The surface covered by this nanobody was mostly helical, with neighbouring loops, and mixed hydrophobic side chains with charged ones. It belonged to a glycoside hydrolase family protein from Enterobacteriaceae, possibly a single domain of it.

Target sequence: MDIKTRLIDYEGSRAYQTRMGYFRNNKYYPYKDSEGLLTVGFGHKVLQGENFNNGITEIDAIRLLEKDIAIAENQLTKL

Starting nanobody: EVQLQASGGGLVQPGGSLRLSCAASGIHSVILSMSWYRQAPGKQREVVATITFRGRTNYQDSVEGRFTISRDMAKNTVYLQMNSLKPEDTAVYFCNARVLSGGFQNYWGQGTQVTVSS

Structure prediction before any mutation:
């Protein structure tokens, strides 16, 4: 399954992050969103103990997204 | 700004059907799931049905087999088809979107009243 195909605004997110300097040199760098939450890639909140200050590749950003999706899917099984 | 617009509620006889719609706008992040909740007077809000990013559905036991959640990805709209309605389904129905944006964020729509009475 191609997760990029399922993203609502993959290209818009990349364009925004490029314009803001958060995506550069083919890497995603952490930034604070409008709520002040430290974020990297496709909405991943940077957790205590994580360090992405050297940037992450798109492959790694997608892996974080897949992990976050899996967490959300697992929380559904408790209905 | 994320906005959820719920509609389709109304008054219906027992055994009747209604279709609720929830249109999402202003979403530029990953929608992890969209859900319908309901709240009857004097009761806690409860989840009725959920559809996930990958299309998996889950239903409260009391509505399974009678209610169907579905979505239109092109319109960012989720639907709840409610068949074989019972008086105990009477409630205000709310839609919710769980979005991945600086972690997990929840957005709520305004409620739409569903009343099932003879």
């Amino acid at each position: 399954m191609d997760i990029k195909t399922r993203l609502i605004d993959y290209e818009g997110s990349r364009a925004y992050q490029t314009r803001m300097g958060y995506f550069r040199n083919n890497k995603y760098y952490p930034y604070k969103d409008s709520e002040g939450l430290l974020t990297v890639g496709f909405g991943h909140k940077v957790l205590q103990g994580e360090n992405f200050n050297n940037g992450i590749t798109e492959i790694d950003a997608i892996r974080l997204l897949e992990k976050d999706i899996a967490i959300a899917e697992n929380q559904l099984t408790k209905l | 700004e994320v906005q959820l617009q719920a509609s389709g509620g109304g008054l219906v006889q027992p055994g009747g059907s209604l279709r609720l719609s929830c249109a999402a706008s202003g979403i530029h992040s990953v929608i992890l799931s969209m859900s319908w909740y309901r709240q009857a007077p004097g009761k806690q809000r409860e989840v009725v049905a959920t559809i996930t990013f990958r299309g998996r559905t889950n239903y409260q036991d009391s509505v399974e087999g009678r209610f169907t959640i579905s979505r239109d990805m092109a319109k960012n709209t989720v639907y709840l088809q409610m068949n074989s309605l019972k008086p105990e389904d009477t409630a205000v129905y709310f839609c919710n979107a769980r979005v991945l944006s600086g972690g997990f964020q929840n957005y709520w729509g305004q409620g739409t009243q569903v009343t099932v009475s003879s």

Every structure here was a prediction, and effects on binding were inferred from computed interface scores rather than measured. Residues are numbered sequentially along each chain, not by an antibody scheme. Each mutant was built on and compared with the template, the best design up to that point.

## Mutant 1

We begin with histidine 28 to aspartate, arginine 54 to histidine and arginine 56 to lysine. In CDR1, His28 had hydrogen-bonded to the target's Asp9, while both CDR2 arginines only grazed the target around Glu73. The mutant ranked far worse and could not be placed confidently. An aspartate facing Asp9 may have been repelled, but the three effects could not be separated.

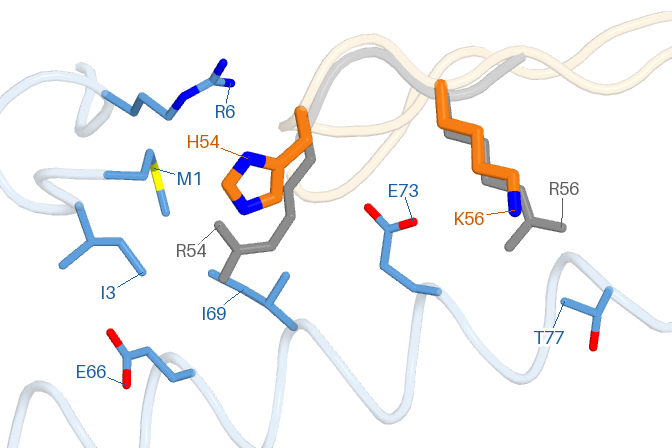
Arginine 54 to histidine and arginine 56 to lysine, overlaid on the template's pose near target Arg6, Ile69 and Glu73, with old side chains gray, new ones orange and target residues blue. Dashes in these pictures mark polar contacts in a single prediction; the description keeps to bonds found in a majority of the models.

## Mutant 2

Next came phenylalanine 53 to serine in CDR2. The ring had rested on the target's Ile3, Arg6 and Ile69, with a backbone hydrogen bond to Arg6. By the score, this mutant was inferior. Serine hydrogen-bonded to Arg6, but was probably too small and polar to replace the hydrophobic packing.

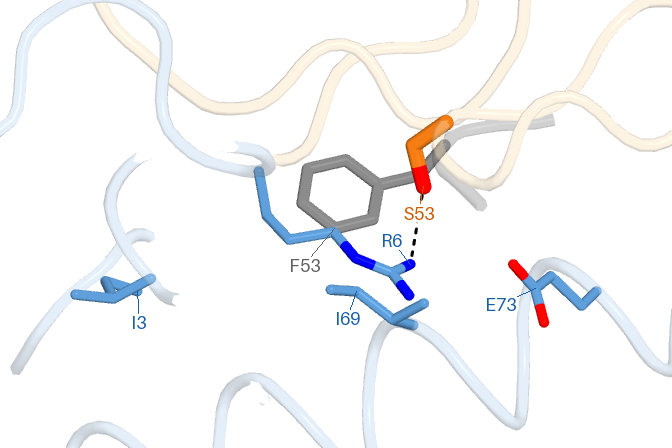
Phenylalanine 53 to serine, with target Ile3, Arg6 and Ile69.

## Mutant 3

Phenylalanine 53 to histidine put a different ring in place of the one on the target's Ile3, Arg6 and Ile69. It was predicted to weaken binding greatly, and no reliable complex emerged. A ring alone was apparently not enough, since histidine, like serine, brought polarity to a largely nonpolar patch.

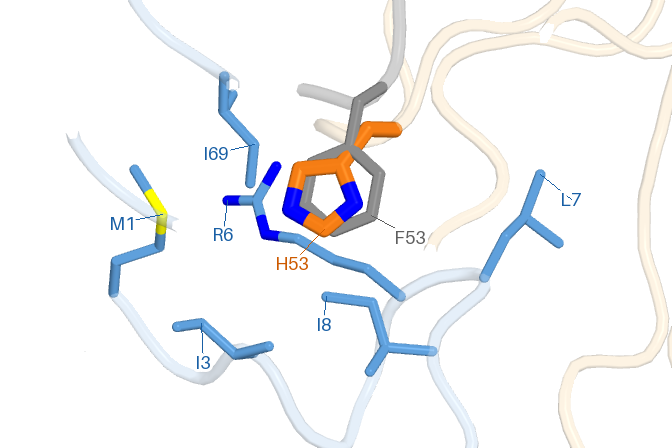
Phenylalanine 53 to histidine, with target Ile3, Arg6, Leu7 and Ile69.

## Mutant 4

Arginine 54 to tyrosine replaced a side chain that had only brushed the target's Ile3, Arg6, Glu66, Ile69 and Glu73. This ranked better and became the template. Tyr54 lay against Ile69 and Glu73 and made a backbone hydrogen bond to Glu73, while the binder's Arg56 bonded to that glutamate's backbone. A broad ring probably covered the helix better than a flexible arginine.

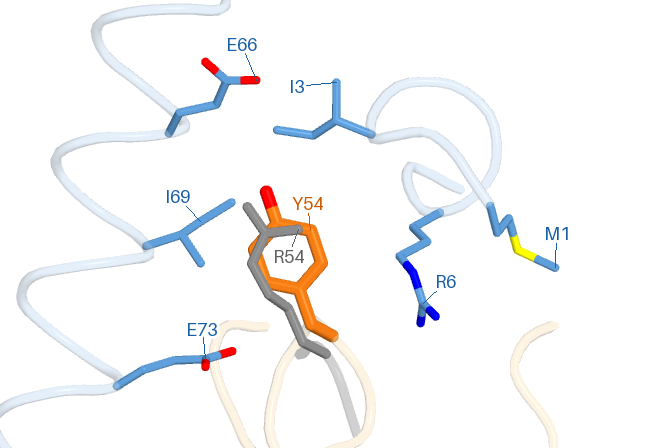
Arginine 54 to tyrosine, with target Glu66, Ile69 and Glu73.

## Mutant 5

Here tyrosine 54 to glutamine and arginine 56 to serine accompanied leucine 100 to isoleucine in CDR3. The first two residues had engaged the target's Glu73, and Leu100 had leaned on its Gly43 and Asp68. The result was far inferior by the score, with no dependable pose. Disturbing two loops at once may have removed too much support.

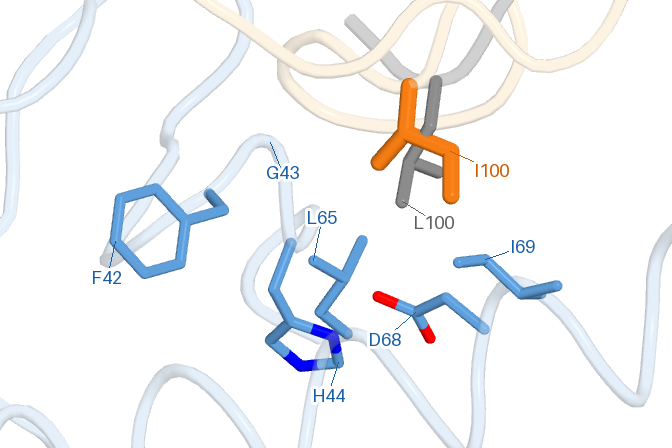
Leucine 100 to isoleucine, with target Gly43, Leu65 and Asp68.

## Mutant 6

Arginine 98 to valine and glycine 102 to serine both lay in CDR3. Arg98 had hydrogen-bonded to the target's Gln75, and Gly102 to its Gly43, backbone to backbone. The pair ranked much worse. Yet Val98 reached the target's Leu76, and Ser102 kept the Gly43 bond while adding bonds to Asp33 and Thr39. The binder's Arg56 lost its bond to the target's Glu73, but the contacts did not readily explain so large a drop.

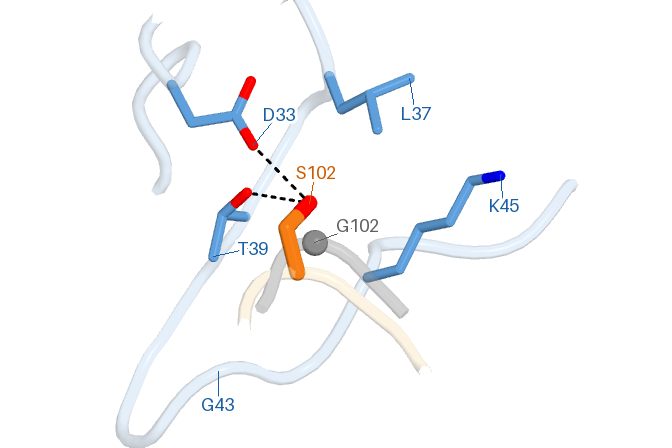
Glycine 102 to serine, with target Asp33, Leu37, Thr39 and Gly43.

## Mutant 7

Tyrosine 54 to aspartate exchanged the ring on the target's Ile69 and Glu73 for a short acid. Predicted binding weakened sharply, and the binder's placement was uncertain. The likely cost was lost packing, plus a negative charge near the target's Glu66 and Glu73.

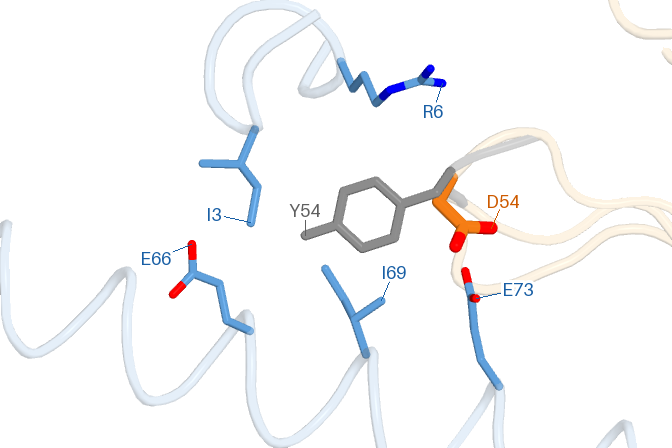
Tyrosine 54 to aspartate, overlaid on the template's pose beside target Glu66, Ile69 and Glu73.

## Mutant 8

This mutant combined arginine 56 to lysine, leucine 100 to phenylalanine and glutamine 105 to serine. On the target, Arg56 had bonded to Glu73, Leu100 had sat against Gly43 and Asp68, and Gln105 had skimmed Leu37. It ranked far worse, without a trustworthy pose. Phenylalanine may have been too bulky, although no single change could be blamed.

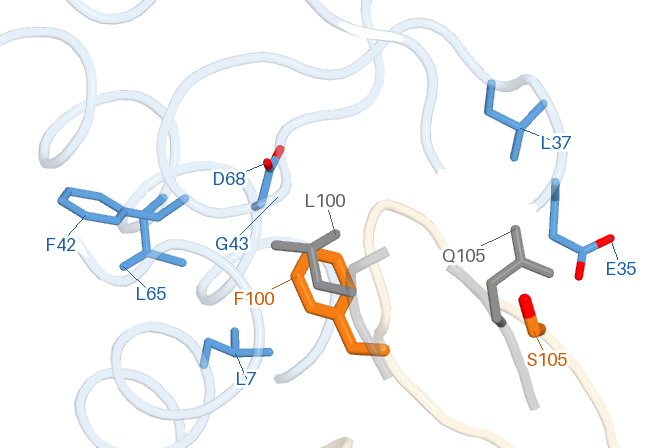
Leucine 100 to phenylalanine and glutamine 105 to serine, with target Leu37, Gly43 and Asp68.

## Mutant 9

Phenylalanine 53 to isoleucine, tyrosine 54 to histidine and arginine 56 to asparagine reworked the CDR2 residues spanning the target's Ile3, Arg6, Ile69 and Glu73. The score found this inferior. Ile53 held only Ile69, His54 hydrogen-bonded to Glu73 but left Ile69, and Asn56 scarcely reached Glu73. The smaller side chains probably covered too little surface.

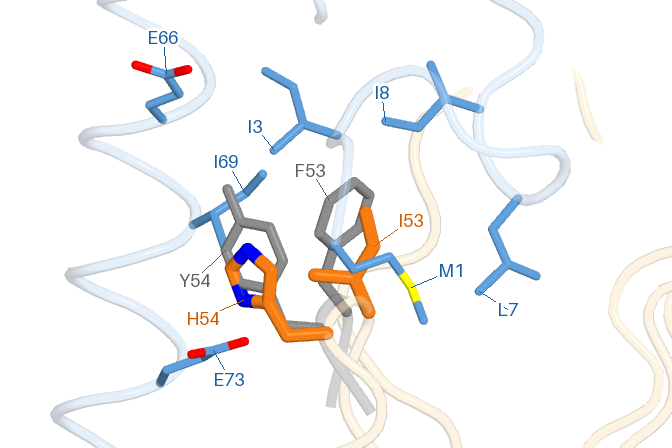
Phenylalanine 53 to isoleucine and tyrosine 54 to histidine, with target Ile3, Ile69 and Glu73.

## Mutant 10

Isoleucine 31 to leucine in CDR1 came with asparagine 58 to glycine in CDR2. Ile31 had lacked a steady partner, whereas Asn58 had rested on the target's Leu76. Together they were predicted to strengthen binding, and both were carried forward. Leu31 met the target's Ile8, Gly58 only grazed its Leu79, and the binder's Phe53 gained a backbone bond to its Glu73. New hydrophobic contact or a more adaptable CDR2 could have been responsible.

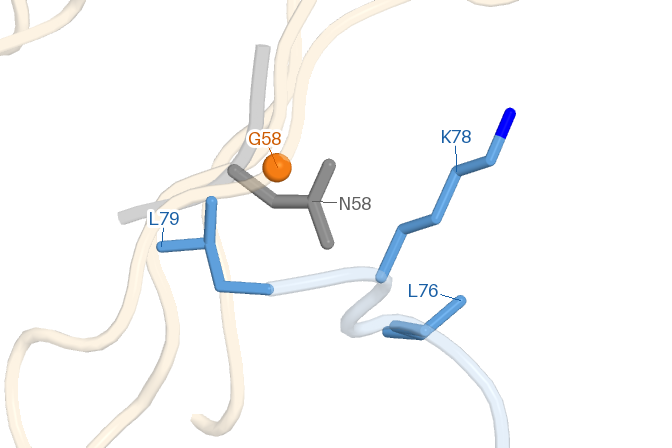
Asparagine 58 to glycine, with target Leu76, Lys78 and Leu79.

## Mutant 11

With tyrosine 54 to glutamate, the ring covering the target's Ile69 and Glu73 gave way to a longer acid. The mutant ranked far worse, and no convincing complex formed. As with aspartate, a carboxylate probably suited neither the hydrophobic isoleucine nor the acidic Glu73.

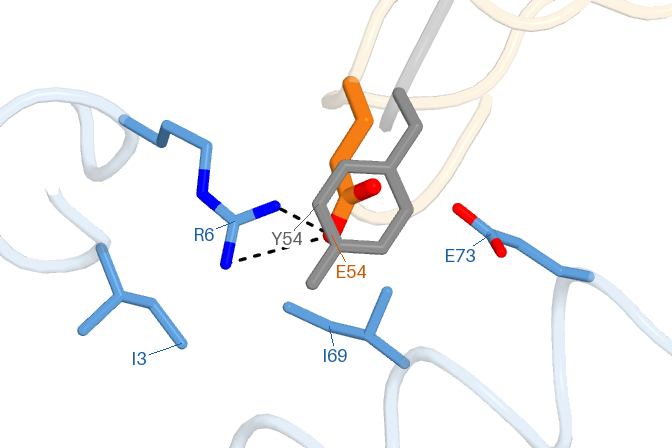
Tyrosine 54 to glutamate, with target Arg6, Ile69 and Glu73.

## Mutant 12

Serine 29 to proline, tyrosine 59 to leucine and arginine 98 to lysine spanned all three CDRs. Ser29 had brushed the target's Ile8, Tyr59 had no consistent contact, and Arg98 had bonded to the target's Gln75. This combination was superior by the score and became the template.

Pro29 nestled against the target's Phe42 and formed a backbone-to-backbone hydrogen bond with its Asp9. Leu59 and Lys98 made only glancing contacts, and the binder's Leu31 stopped packing against the target's Ile8. Proline may have stiffened CDR1 in a useful shape, though it was never tested alone.

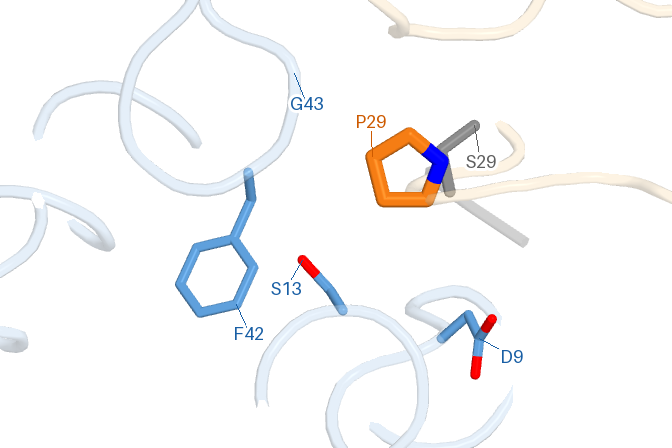
Serine 29 to proline, with target Asp9, Ser13 and Phe42.

## Mutant 13

Glycine 58 to asparagine and lysine 98 to arginine restored two starting residues. Gly58 had lightly touched the target's Leu76 and Leu79, and Lys98 its Ala72 and Gln75. The mutant ranked worse. Asn58 now rested on Leu79, and Arg98 lay on Ala72 and bonded to Gln75, so the contacts offered no explanation.

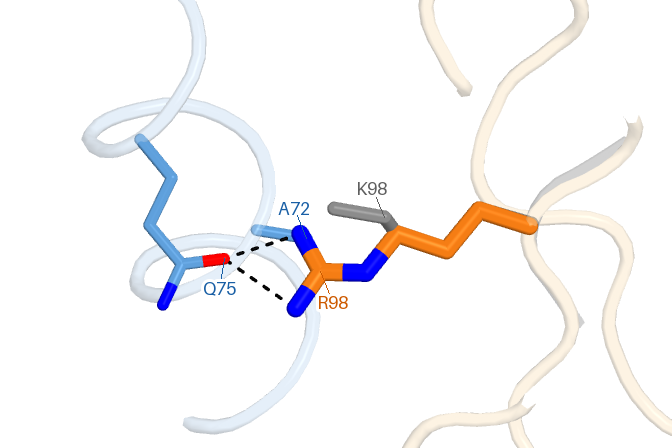
Lysine 98 to arginine, with target Ala72 and Gln75.

## Mutant 14

Proline 29 to arginine, serine 101 to arginine and glycine 102 to phenylalanine introduced large side chains. On the target, Pro29 had held Asp9 and Phe42, Ser101 had skimmed Asp33 and Gly43, and Gly102 had bonded to Gly43. Binding was predicted to weaken greatly.

The pose shifted, with Arg29 forming salt bridges to the target's Glu11 and Asp33, Arg101 forming one to its Glu35, and Phe102 meeting its Lys45. These apparently could not repay the lost backbone bonds and the lost packing on the target's Gly43 and Leu76.

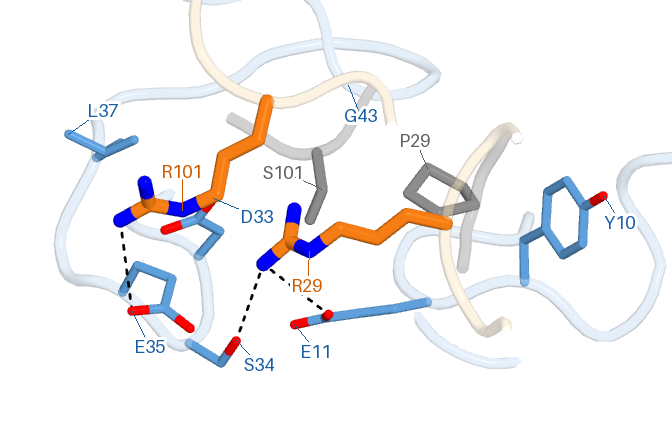
Proline 29 to arginine and serine 101 to arginine, with target Glu11, Asp33 and Glu35.

## Mutant 15

Valine 30 to leucine lengthened a CDR1 side chain that had sat among the target's Ile8, Phe42 and Leu65. By the score it was far inferior. The binder shifted, Leu30 met the target's Tyr10 instead, and Pro29 and Phe53 came away from the target's Phe42 and Ile69, respectively. The site seemed to fit valine too closely to accept another carbon.

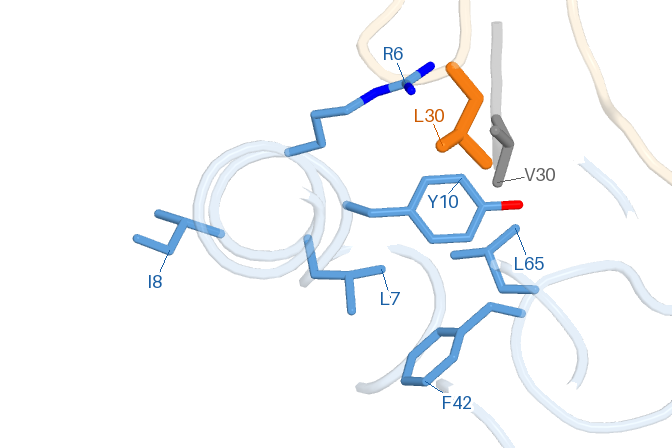
Valine 30 to leucine, with target Ile8, Tyr10, Phe42 and Leu65.

## Mutant 16

Serine 33 to glycine in CDR1 was paired with lysine 98 to arginine. Ser33 had no stable contact, and Lys98 had grazed the target's Ala72 and Gln75. The ranking was essentially unchanged, so the template stayed. Gly33 brushed the target's Leu76, while Arg98 leaned on it and bonded to Gln75. The binder's Met73 stopped packing against the target's Arg6, so gains and losses may have cancelled.

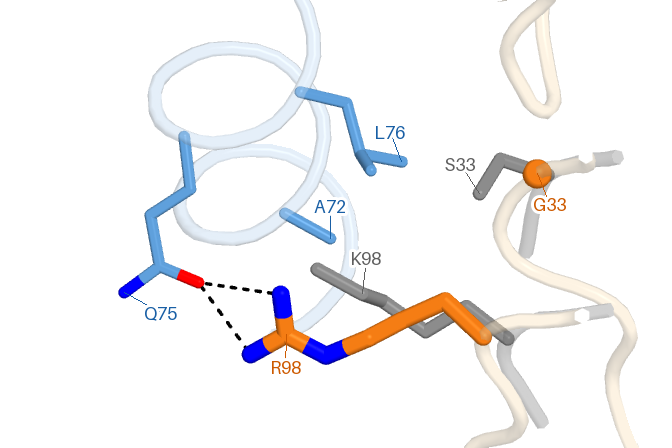
Lysine 98 to arginine and serine 33 to glycine, with target Ala72, Gln75 and Leu76.

## Mutant 17

Serine 33 to glycine was then tested alone, again removing a side chain with no steady target partner. It ranked far worse. The pose moved, and the binder's Pro29 and Met73 lost their packing on the target's Phe42 and Arg6, respectively. Serine may have supported the binder's own shape, a role that Arg98 perhaps compensated for in the previous mutant.

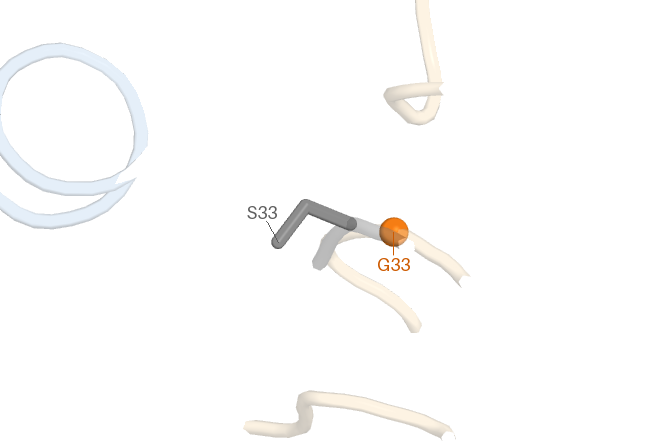
Serine 33 to glycine, with no target residue close enough to be drawn.

## Mutant 18

Serine 101 to tryptophan enlarged a CDR3 residue that had only skirted the target's Asp33 and Gly43. The prediction was for much weaker binding. Trp101 lay on Asp33, but the binder's Pro29, Thr50 and Phe104 lost their packing on the target's Phe42, Leu76 and Asp68, respectively. The bulky ring probably unsettled the wider interface.

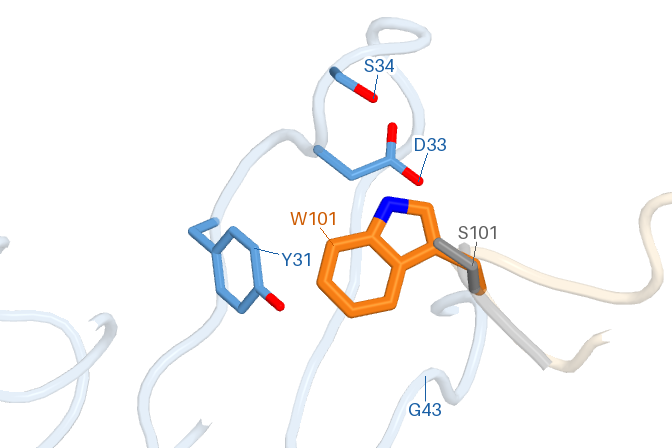
Serine 101 to tryptophan, with target Tyr31, Asp33 and Gly43.

## Mutant 19

Leucine 59 to methionine came with glycine 102 to asparagine. Leu59 had just reached the target's Leu79, and Gly102 had bonded to the backbone of its Gly43. The mutant was far inferior by the score and lacked a credible pose. Every replacement of Gly102 had fared badly, suggesting a need for glycine's flexibility, though each came with other changes.

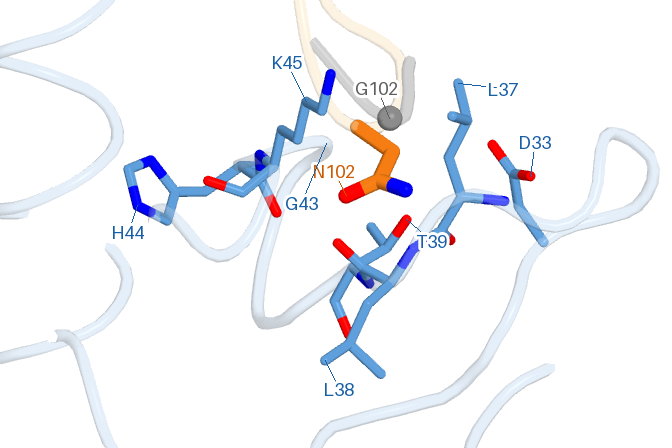
Glycine 102 to asparagine, overlaid on the template's pose near target Asp33, Thr39 and Gly43.

## The design and its target

The best design overall was mutant 12, which ranked far better than the start and had a confidently predicted interface. It carried serine 29 to proline, isoleucine 31 to leucine, arginine 54 to tyrosine, asparagine 58 to glycine, tyrosine 59 to leucine and arginine 98 to lysine.

Final nanobody: EVQLQASGGGLVQPGGSLRLSCAASGIHPVLLSMSWYRQAPGKQREVVATITFYGRTGLQDSVEGRFTISRDMAKNTVYLQMNSLKPEDTAVYFCNAKVLSGGFQNYWGQGTQVTVSS

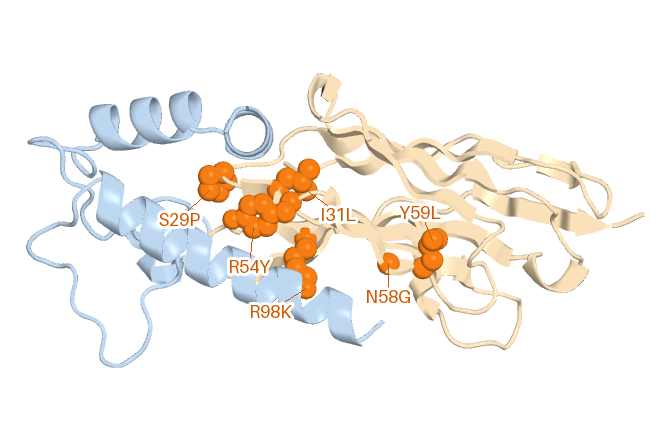
The whole final complex, with the target pale blue, the binder pale orange and side chains that differ from the start as orange spheres.

So what did this target want? In CDR2, the predictions favored large aromatic side chains, Phe53 and Tyr54, over the target's Ile69 and neighbouring surface, with Thr52 and Arg56 supplying polar partners for its Glu73. In CDR1, they favored compact, hydrophobic Val30 among the target's Ile8, Phe42 and Leu65, and Pro29 beside it, although proline's share of the gain was not isolated. In CDR3, the preferred designs kept Gly102 and Gly103 bonded to the backbone of the target's Gly43, flanked by hydrophobic Leu100 and Phe104 against its Asp68.

The predictions disfavored polar residues at binder position 53, acids at 54, extra bulk at 30 or 101, and glycine at 33 on its own. Above all, they favored preserving the fit of all three loops, since new salt bridges and side-chain hydrogen bonds often came in designs that ranked worse.